Design review of a minibinder against the DUF2513 domain-containing protein

The target was the DUF2513 domain-containing protein from Enterobacteriaceae.

Target sequence: MRINIDYLKGLTGLFLESNQHFLTISELIESGYDITTGEGAFHALLLAEQGYISNLKNETGTPESIGLFVTRSGDFDYTNSKLRLTTDGMEFALSLDKDDVFERLKNLSNEPISVIKDVGVELLKGYAKKKFGLSV

Starting binder: STAVDDLRALLDLIRRLLEPASRAYRAKRRAGGPEEARREAEEADAFFFDLFNRGYDETAAAIAGDPRATERLEDVRFEFYDLLHDRRKAREAQ

Backbone model:
Amino acid sequence: MRINIDYLKGLTGLFLESNQHFLTISELIESGYDITTGEGAFHALLLAEQGYISNLKNETGTPESIGLFVTRSGDFDYTNSKLRLTTDGMEFALSLDKDDVFERLKNLSNEPISVIKDVGVELLKGYAKKKFGLSV
Amino acid sequence: STAVDDLRALLDLIRRLLEPASRAYRAKRRAGGPEEARREAEEADAFFFDLFNRGYDETAAAIAGDPRATERLEDVRFEFYDLLHDRRKAREAQ
């Protein structure tokens, strides 16, 4: 399965739109991002592996740290864990939230997620320099 | 193996603690508060999920990759995961 940049934008965007400092897995499911599906788990586990999302104790990297587990039959199940964007996750989410940056990142869907994030952060910095550097 | 026996004892304790939580869930649901009852049951499951996995990680480190202990460890883990799965499915069937 390949990275879907639109999926990542939508999923991380839920955390940006929320008035809470966390989202539960049930809230993600209700918003259309069921991270227990094949596509949902693929993307959520990439975010956890890179340290972009965590639980409220700032633990991440494994399915269990974000409330996911695999039953003996091989199905995904979940506990209703509370999840947050980490500092790195916030940088990634904000890069996807800027339309100009997001459009450029869609061309990188075959790259590792860490490369997509690094390019996104550099593009976001470029936008900030253009907006504020010429005014100063 | 002593480490795996300790984790199994933790699982047995969790089962005993979740039994009154299941009764409380059903009582609150019958009293007309199904959403509050579900939320409380989910919070209990999430608490014990976190507690068990901390115990699992400590146990995995202690057995240092011993194949027989690892097999027994995974059996305990799946017993716990089956418990949580069954509890969630039971709430959904309501």

No experiment stands behind the structures or binding outcomes described here; all are computed predictions.

The first variant made the binder edits K28→L/F48→G, in helices 1 and 2 respectively. Neither original residue had a steady hold on the target. The predicted outcome for binding was no real change. The new residues also stayed off the target, though elsewhere binder E42 stopped packing on target N80, and binder H85 on target T71. The starting design remained the baseline, the best design so far.

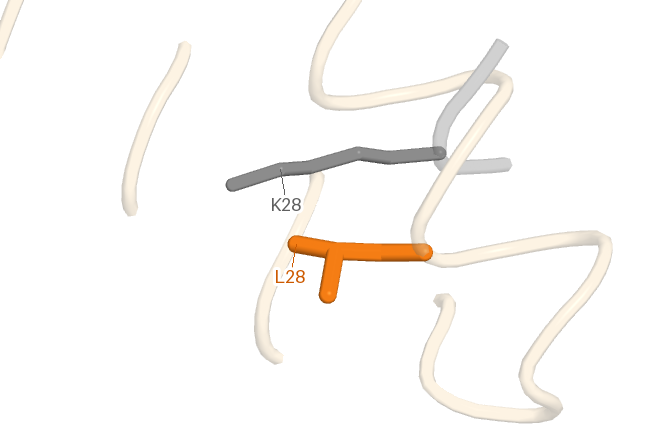
K28→L, with no target residue near enough to draw; close-ups show old side chains in gray, new ones in orange and target residues in blue. Only one of the repeated predictions is pictured each time, with dashes for its possible hydrogen bonds; the text follows the consensus of the predictions, so the two can differ.

Next came F78→Y/E79→D in helix 3. Binder F78 packed against target T71 and R72, while binder E79 only grazed R72. In short, the prediction was much worse. The variant had no reliable docked position, so there were no new contacts to read. An added hydroxyl and a shortened acid are both modest changes, and their effects could not be separated here. Neither was kept.

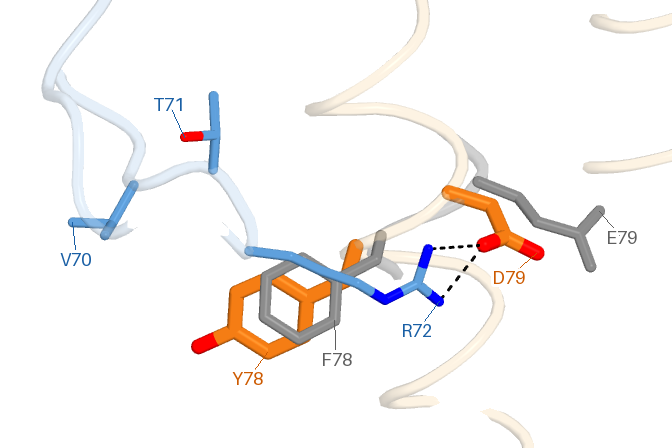
F78→Y/E79→D beside target V70, T71 and R72.

E42→D shortened a helix 2 acid that hydrogen-bonded to and packed against target N80, a loop residue. The edit made predicted binding essentially no different. Binder D42 kept the packing but not the hydrogen bond, suggesting that this bond contributed little. The baseline stood.

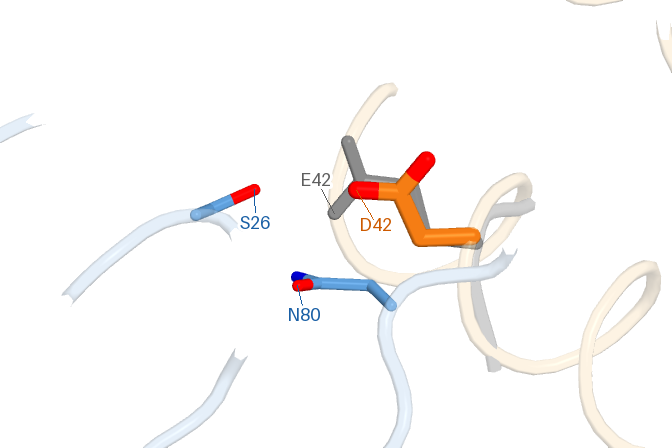
E42→D beside target S26 and N80.

F49→M/F78→L replaced two binder aromatics. F49, in helix 2, lay across target E64, G67, F69 and T79, and F78 rested on target T71 and R72. The predicted call was a large reduction in binding, with no dependable model of the complex. Methionine and leucine are hydrophobic but lack a broad, flat ring, which may have mattered at either position. The pair was discarded.

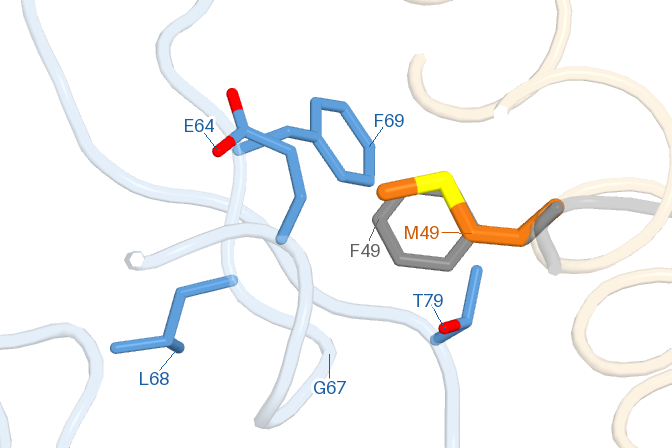
F49→M among target E64, G67, L68, F69 and T79.

E42→K reversed the charge of the binder residue that bonded to and packed on target N80. The modelled complex bound less tightly than the baseline. Binder K42 merely brushed target S26 and N80. Since aspartate had given up the hydrogen bond without penalty, the lost packing or the positive charge was the likelier cause. Glutamate stayed.

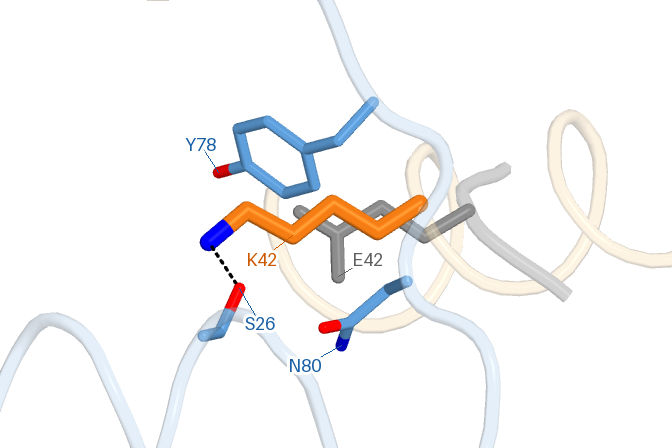
E42→K near target S26, Y78 and N80.

Two changes were then made to helix 3 of the binder: F78→D/H85→R. F78 packed on target T71 and R72, and H85 packed on T71 and hydrogen-bonded to target D77. The predicted outcome was a steep decline, and the binder could not be placed with confidence. Each new charge might have paired with an opposite one on the target, but that perhaps could not replace the packing of the rings. Both edits were dropped.

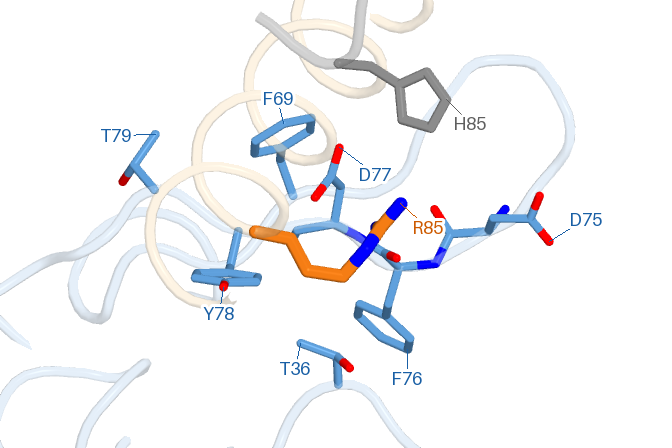
H85→R, overlaid on the baseline's pose, near target F69, D75, D77 and Y78.

E42→D/E79→D shortened two binder acids, the first in contact with target N80 and the second at the fringe of target R72. In a word, the prediction was better. Binder D42 packed on N80, and binder D79 formed a salt bridge with R72. Binder R88 also gained hydrogen bonds to target Y78, including its backbone. Because E42→D alone had been neutral, E79→D was the likelier contributor, perhaps by holding its charge where R72 could meet it. This variant became the baseline.

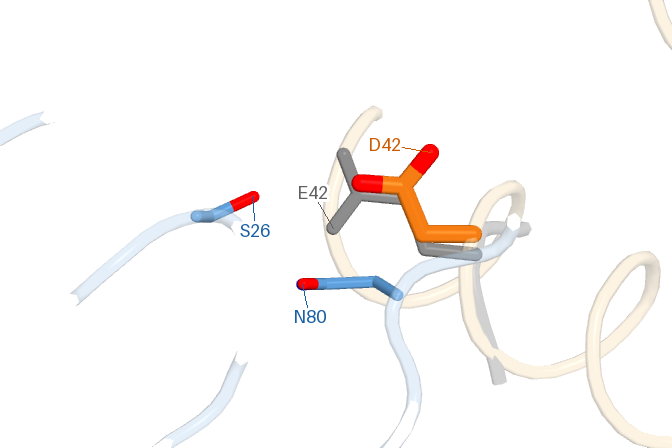
E42→D next to target S26 and N80.

R77→N/F78→R altered neighbors in helix 3. Binder R77 formed a salt bridge with target E64, and binder F78 packed on target T71 and R72. The edits made predicted binding far weaker, leaving no trustworthy pose. Asparagine could not supply the charge pair, and an arginine beside target R72 would be expected to repel it. Either could have accounted for the loss, and neither was kept.

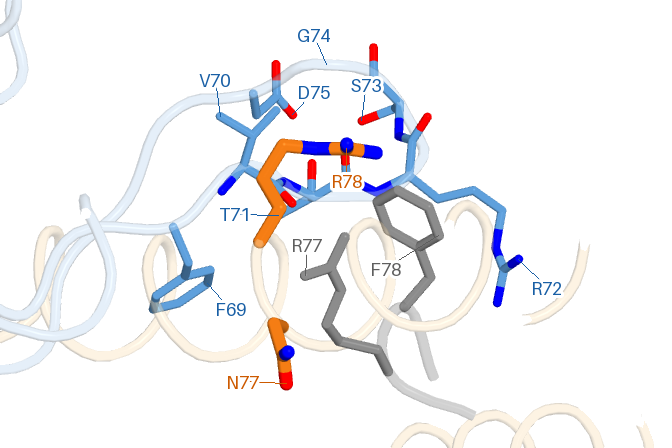
R77→N/F78→R, overlaid on the baseline's pose, along target residues F69 to D75.

N53→Q/F78→Y lengthened the helix 2 amide that packed on target E64 and added a hydroxyl to the ring against target T71 and R72. The computed call was sharply reduced binding, with no settled placement of the binder. The longer amide may have fitted poorly against E64, but the edits were not separated and no contacts were available to explain the result. The baseline was unchanged.

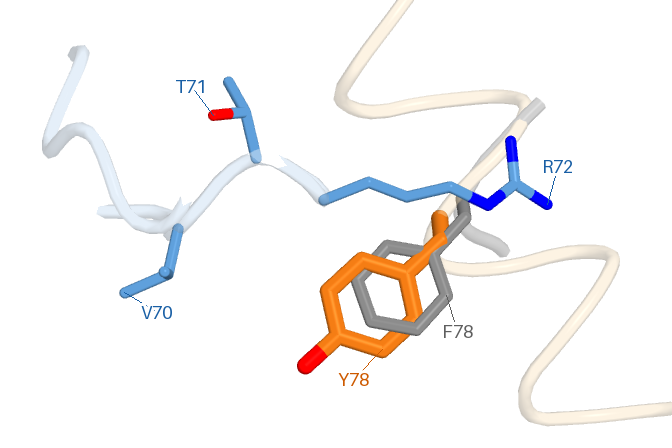
F78→Y beside target V70, T71 and R72.

A46→V enlarged a small helix 2 residue that made only glancing contact with target T79. The complex was predicted to bind far less tightly than the baseline, and its geometry was too uncertain to interpret. Valine evidently did not suit this particular design, though no contact showed why. The edit was set aside.

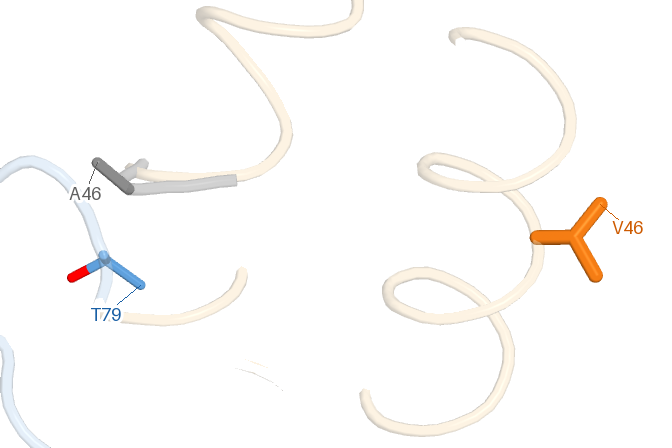
A46→V, overlaid on the baseline's pose, beside target T79.

The binder was next changed by E58→P/F78→Y. E58, in helix 2, had no lasting target contact, while F78 packed on target T71 and R72. The predicted outcome was about the same binding. Binder P58 stayed clear of the target, and binder Y78 packed just as the phenylalanine had. Tyrosine could therefore be accommodated, so the earlier losses involving it probably depended on the accompanying edits or the combinations. The baseline was retained.

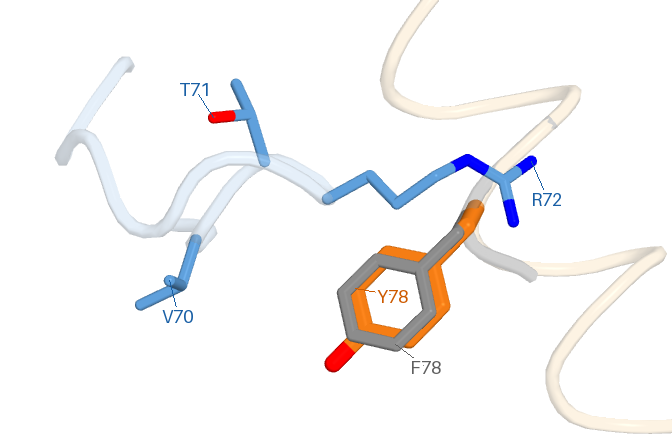
F78→Y alongside target V70, T71 and R72.

H85→I put a branched hydrocarbon in place of the binder histidine that packed on target T71 and hydrogen-bonded to target D77. Summed up in a word, predicted binding was better. Binder I85 packed on target F69 and D77, and nonpolar contact with the F69 ring plausibly outweighed the lost bond.

The rest of the interface shifted too. Binder D42 gained a hydrogen bond to target N80, and binder E43 a salt bridge to target K82. Binder Y81 lost its hydrogen bond to target E64, binder L84 left target F69, and binder R88 kept its bond to the backbone of target Y78 but not to the side chain. The variant became the baseline.

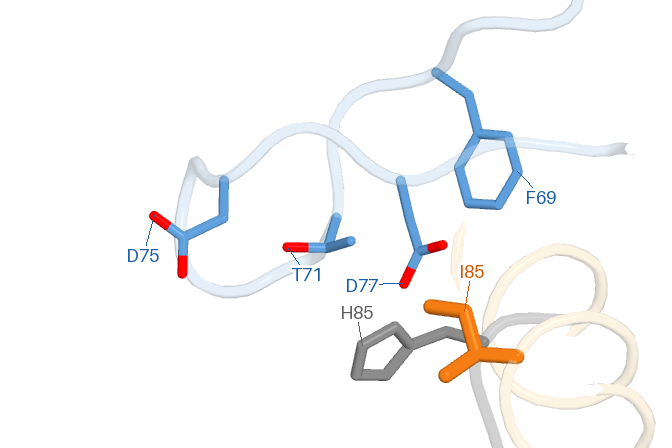
H85→I among target F69, T71, D75 and D77.

F49→H/F78→Y made two binder rings more polar, the one covering target E64, G67, F69 and T79 and the one on target T71 and R72. This made predicted binding much weaker, and no credible complex emerged. As tyrosine had been tolerated once, suspicion fell more on histidine, a smaller and less hydrophobic partner for target F69, although it was not tested alone. Both edits were discarded.

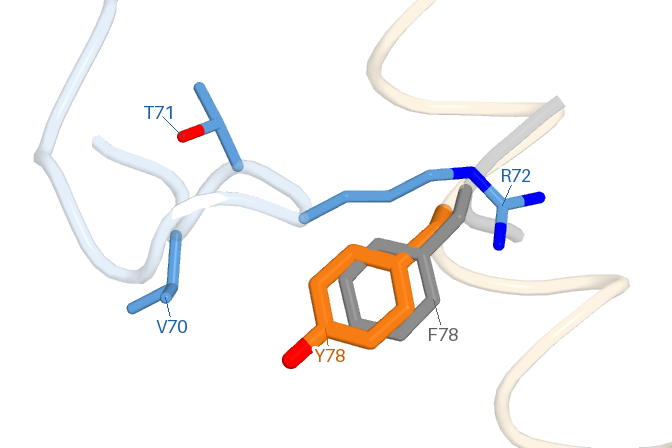
F78→Y with target V70, T71 and R72.

In R54→N/F78→Q, the binder lost a helix 2 arginine lying near the like charge of target K57, along with the ring on target T71 and R72. The predicted call was reduced binding. Binder N54 made no steady contact, while binder Q78 still packed on T71 and R72 and hydrogen-bonded to the backbone of target V70 and R72. Relieving a repulsion and adding hydrogen bonds was not enough, possibly because an aromatic surface was worth more here. The baseline held.

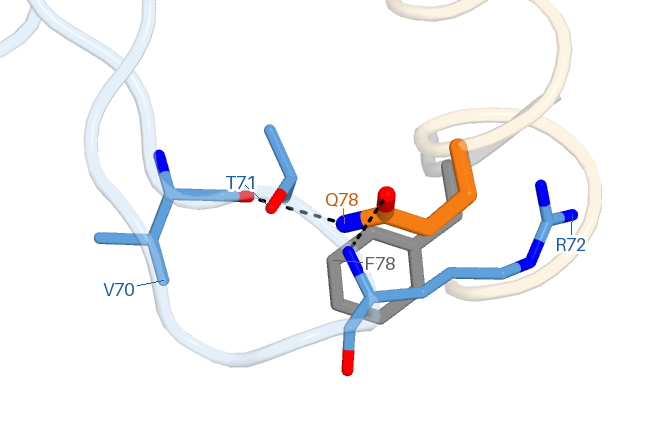
F78→Q beside target V70, T71 and R72.

R77→D/I85→L reversed the binder charge paired with target E64 and reshaped the side chain on target F69 and D77. The modelled complex bound much less tightly than the baseline and had no well-defined arrangement. An acid facing E64 would turn attraction into repulsion, which seemed the more likely cause, but leucine could not be cleared. Neither edit went forward.

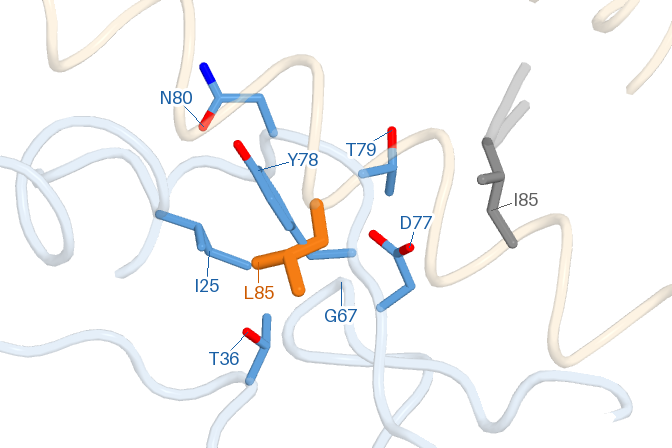
I85→L, overlaid on the baseline's pose, near target G67, D77, Y78 and T79.

Another pair of changes was made to the binder: L13→R/A46→V. L13, in helix 1, had no steady target contact, and A46 just reached target T79. The predicted outcome was an improvement. Binder R13 stayed off the target, binder V46 packed on target T79 and N80, and binder D50 no longer sat near the like charge of target E59.

The added packing was a plausible benefit, yet the same valine had fared very poorly before. It now came with both R13 and I85, either of which might have changed how the binder sat, and the contacts did not settle the matter. This variant became the baseline.

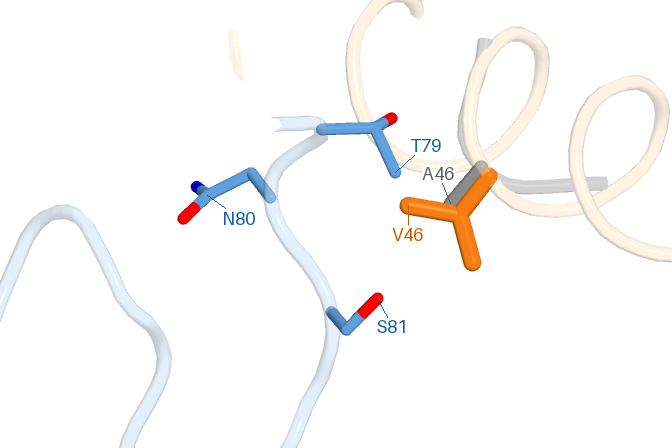
A46→V beside target T79, N80 and S81.

That design, carrying L13→R/E42→D/A46→V/E79→D/H85→I, was the best overall. It was predicted to bind far better than the start, with a confidently modelled interface.

Final binder: STAVDDLRALLDRIRRLLEPASRAYRAKRRAGGPEEARREADEADVFFFDLFNRGYDETAAAIAGDPRATERLEDVRFDFYDLLIDRRKAREAQ

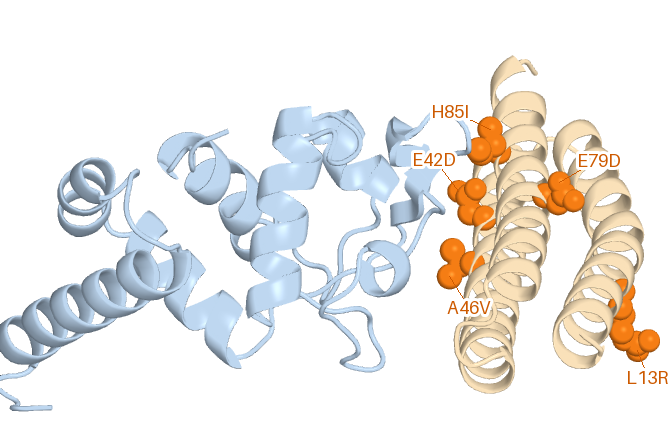
The whole final complex, with the target in pale blue, the binder in pale orange and the side chains that differ from the start as orange spheres.

For this target, the predictions favored nonpolar packing from binder helices 2 and 3 over the strand carrying target F69 and T71. Binder F49, Y81 and I85 met target F69, and binder F78 lay on target T71 and R72. Phenylalanine was the safest choice at binder positions 49 and 78, and isoleucine improved on histidine at 85. Toward target T79 and N80, the predictions favored an acid at binder position 42 and, only in the final context, valine at 46.

Complementary charges surrounded that packing. Binder R77 and R88 paired with target E64 and D77 respectively, binder D79 and D82 with target R72, binder D50 with target K57, and binder E43 with target K82. The predictions argued against lysine at binder position 42. They also went against every variant that replaced binder F49 or R77 or made position 78 nonaromatic, although those edits always came in pairs and their separate costs remained uncertain.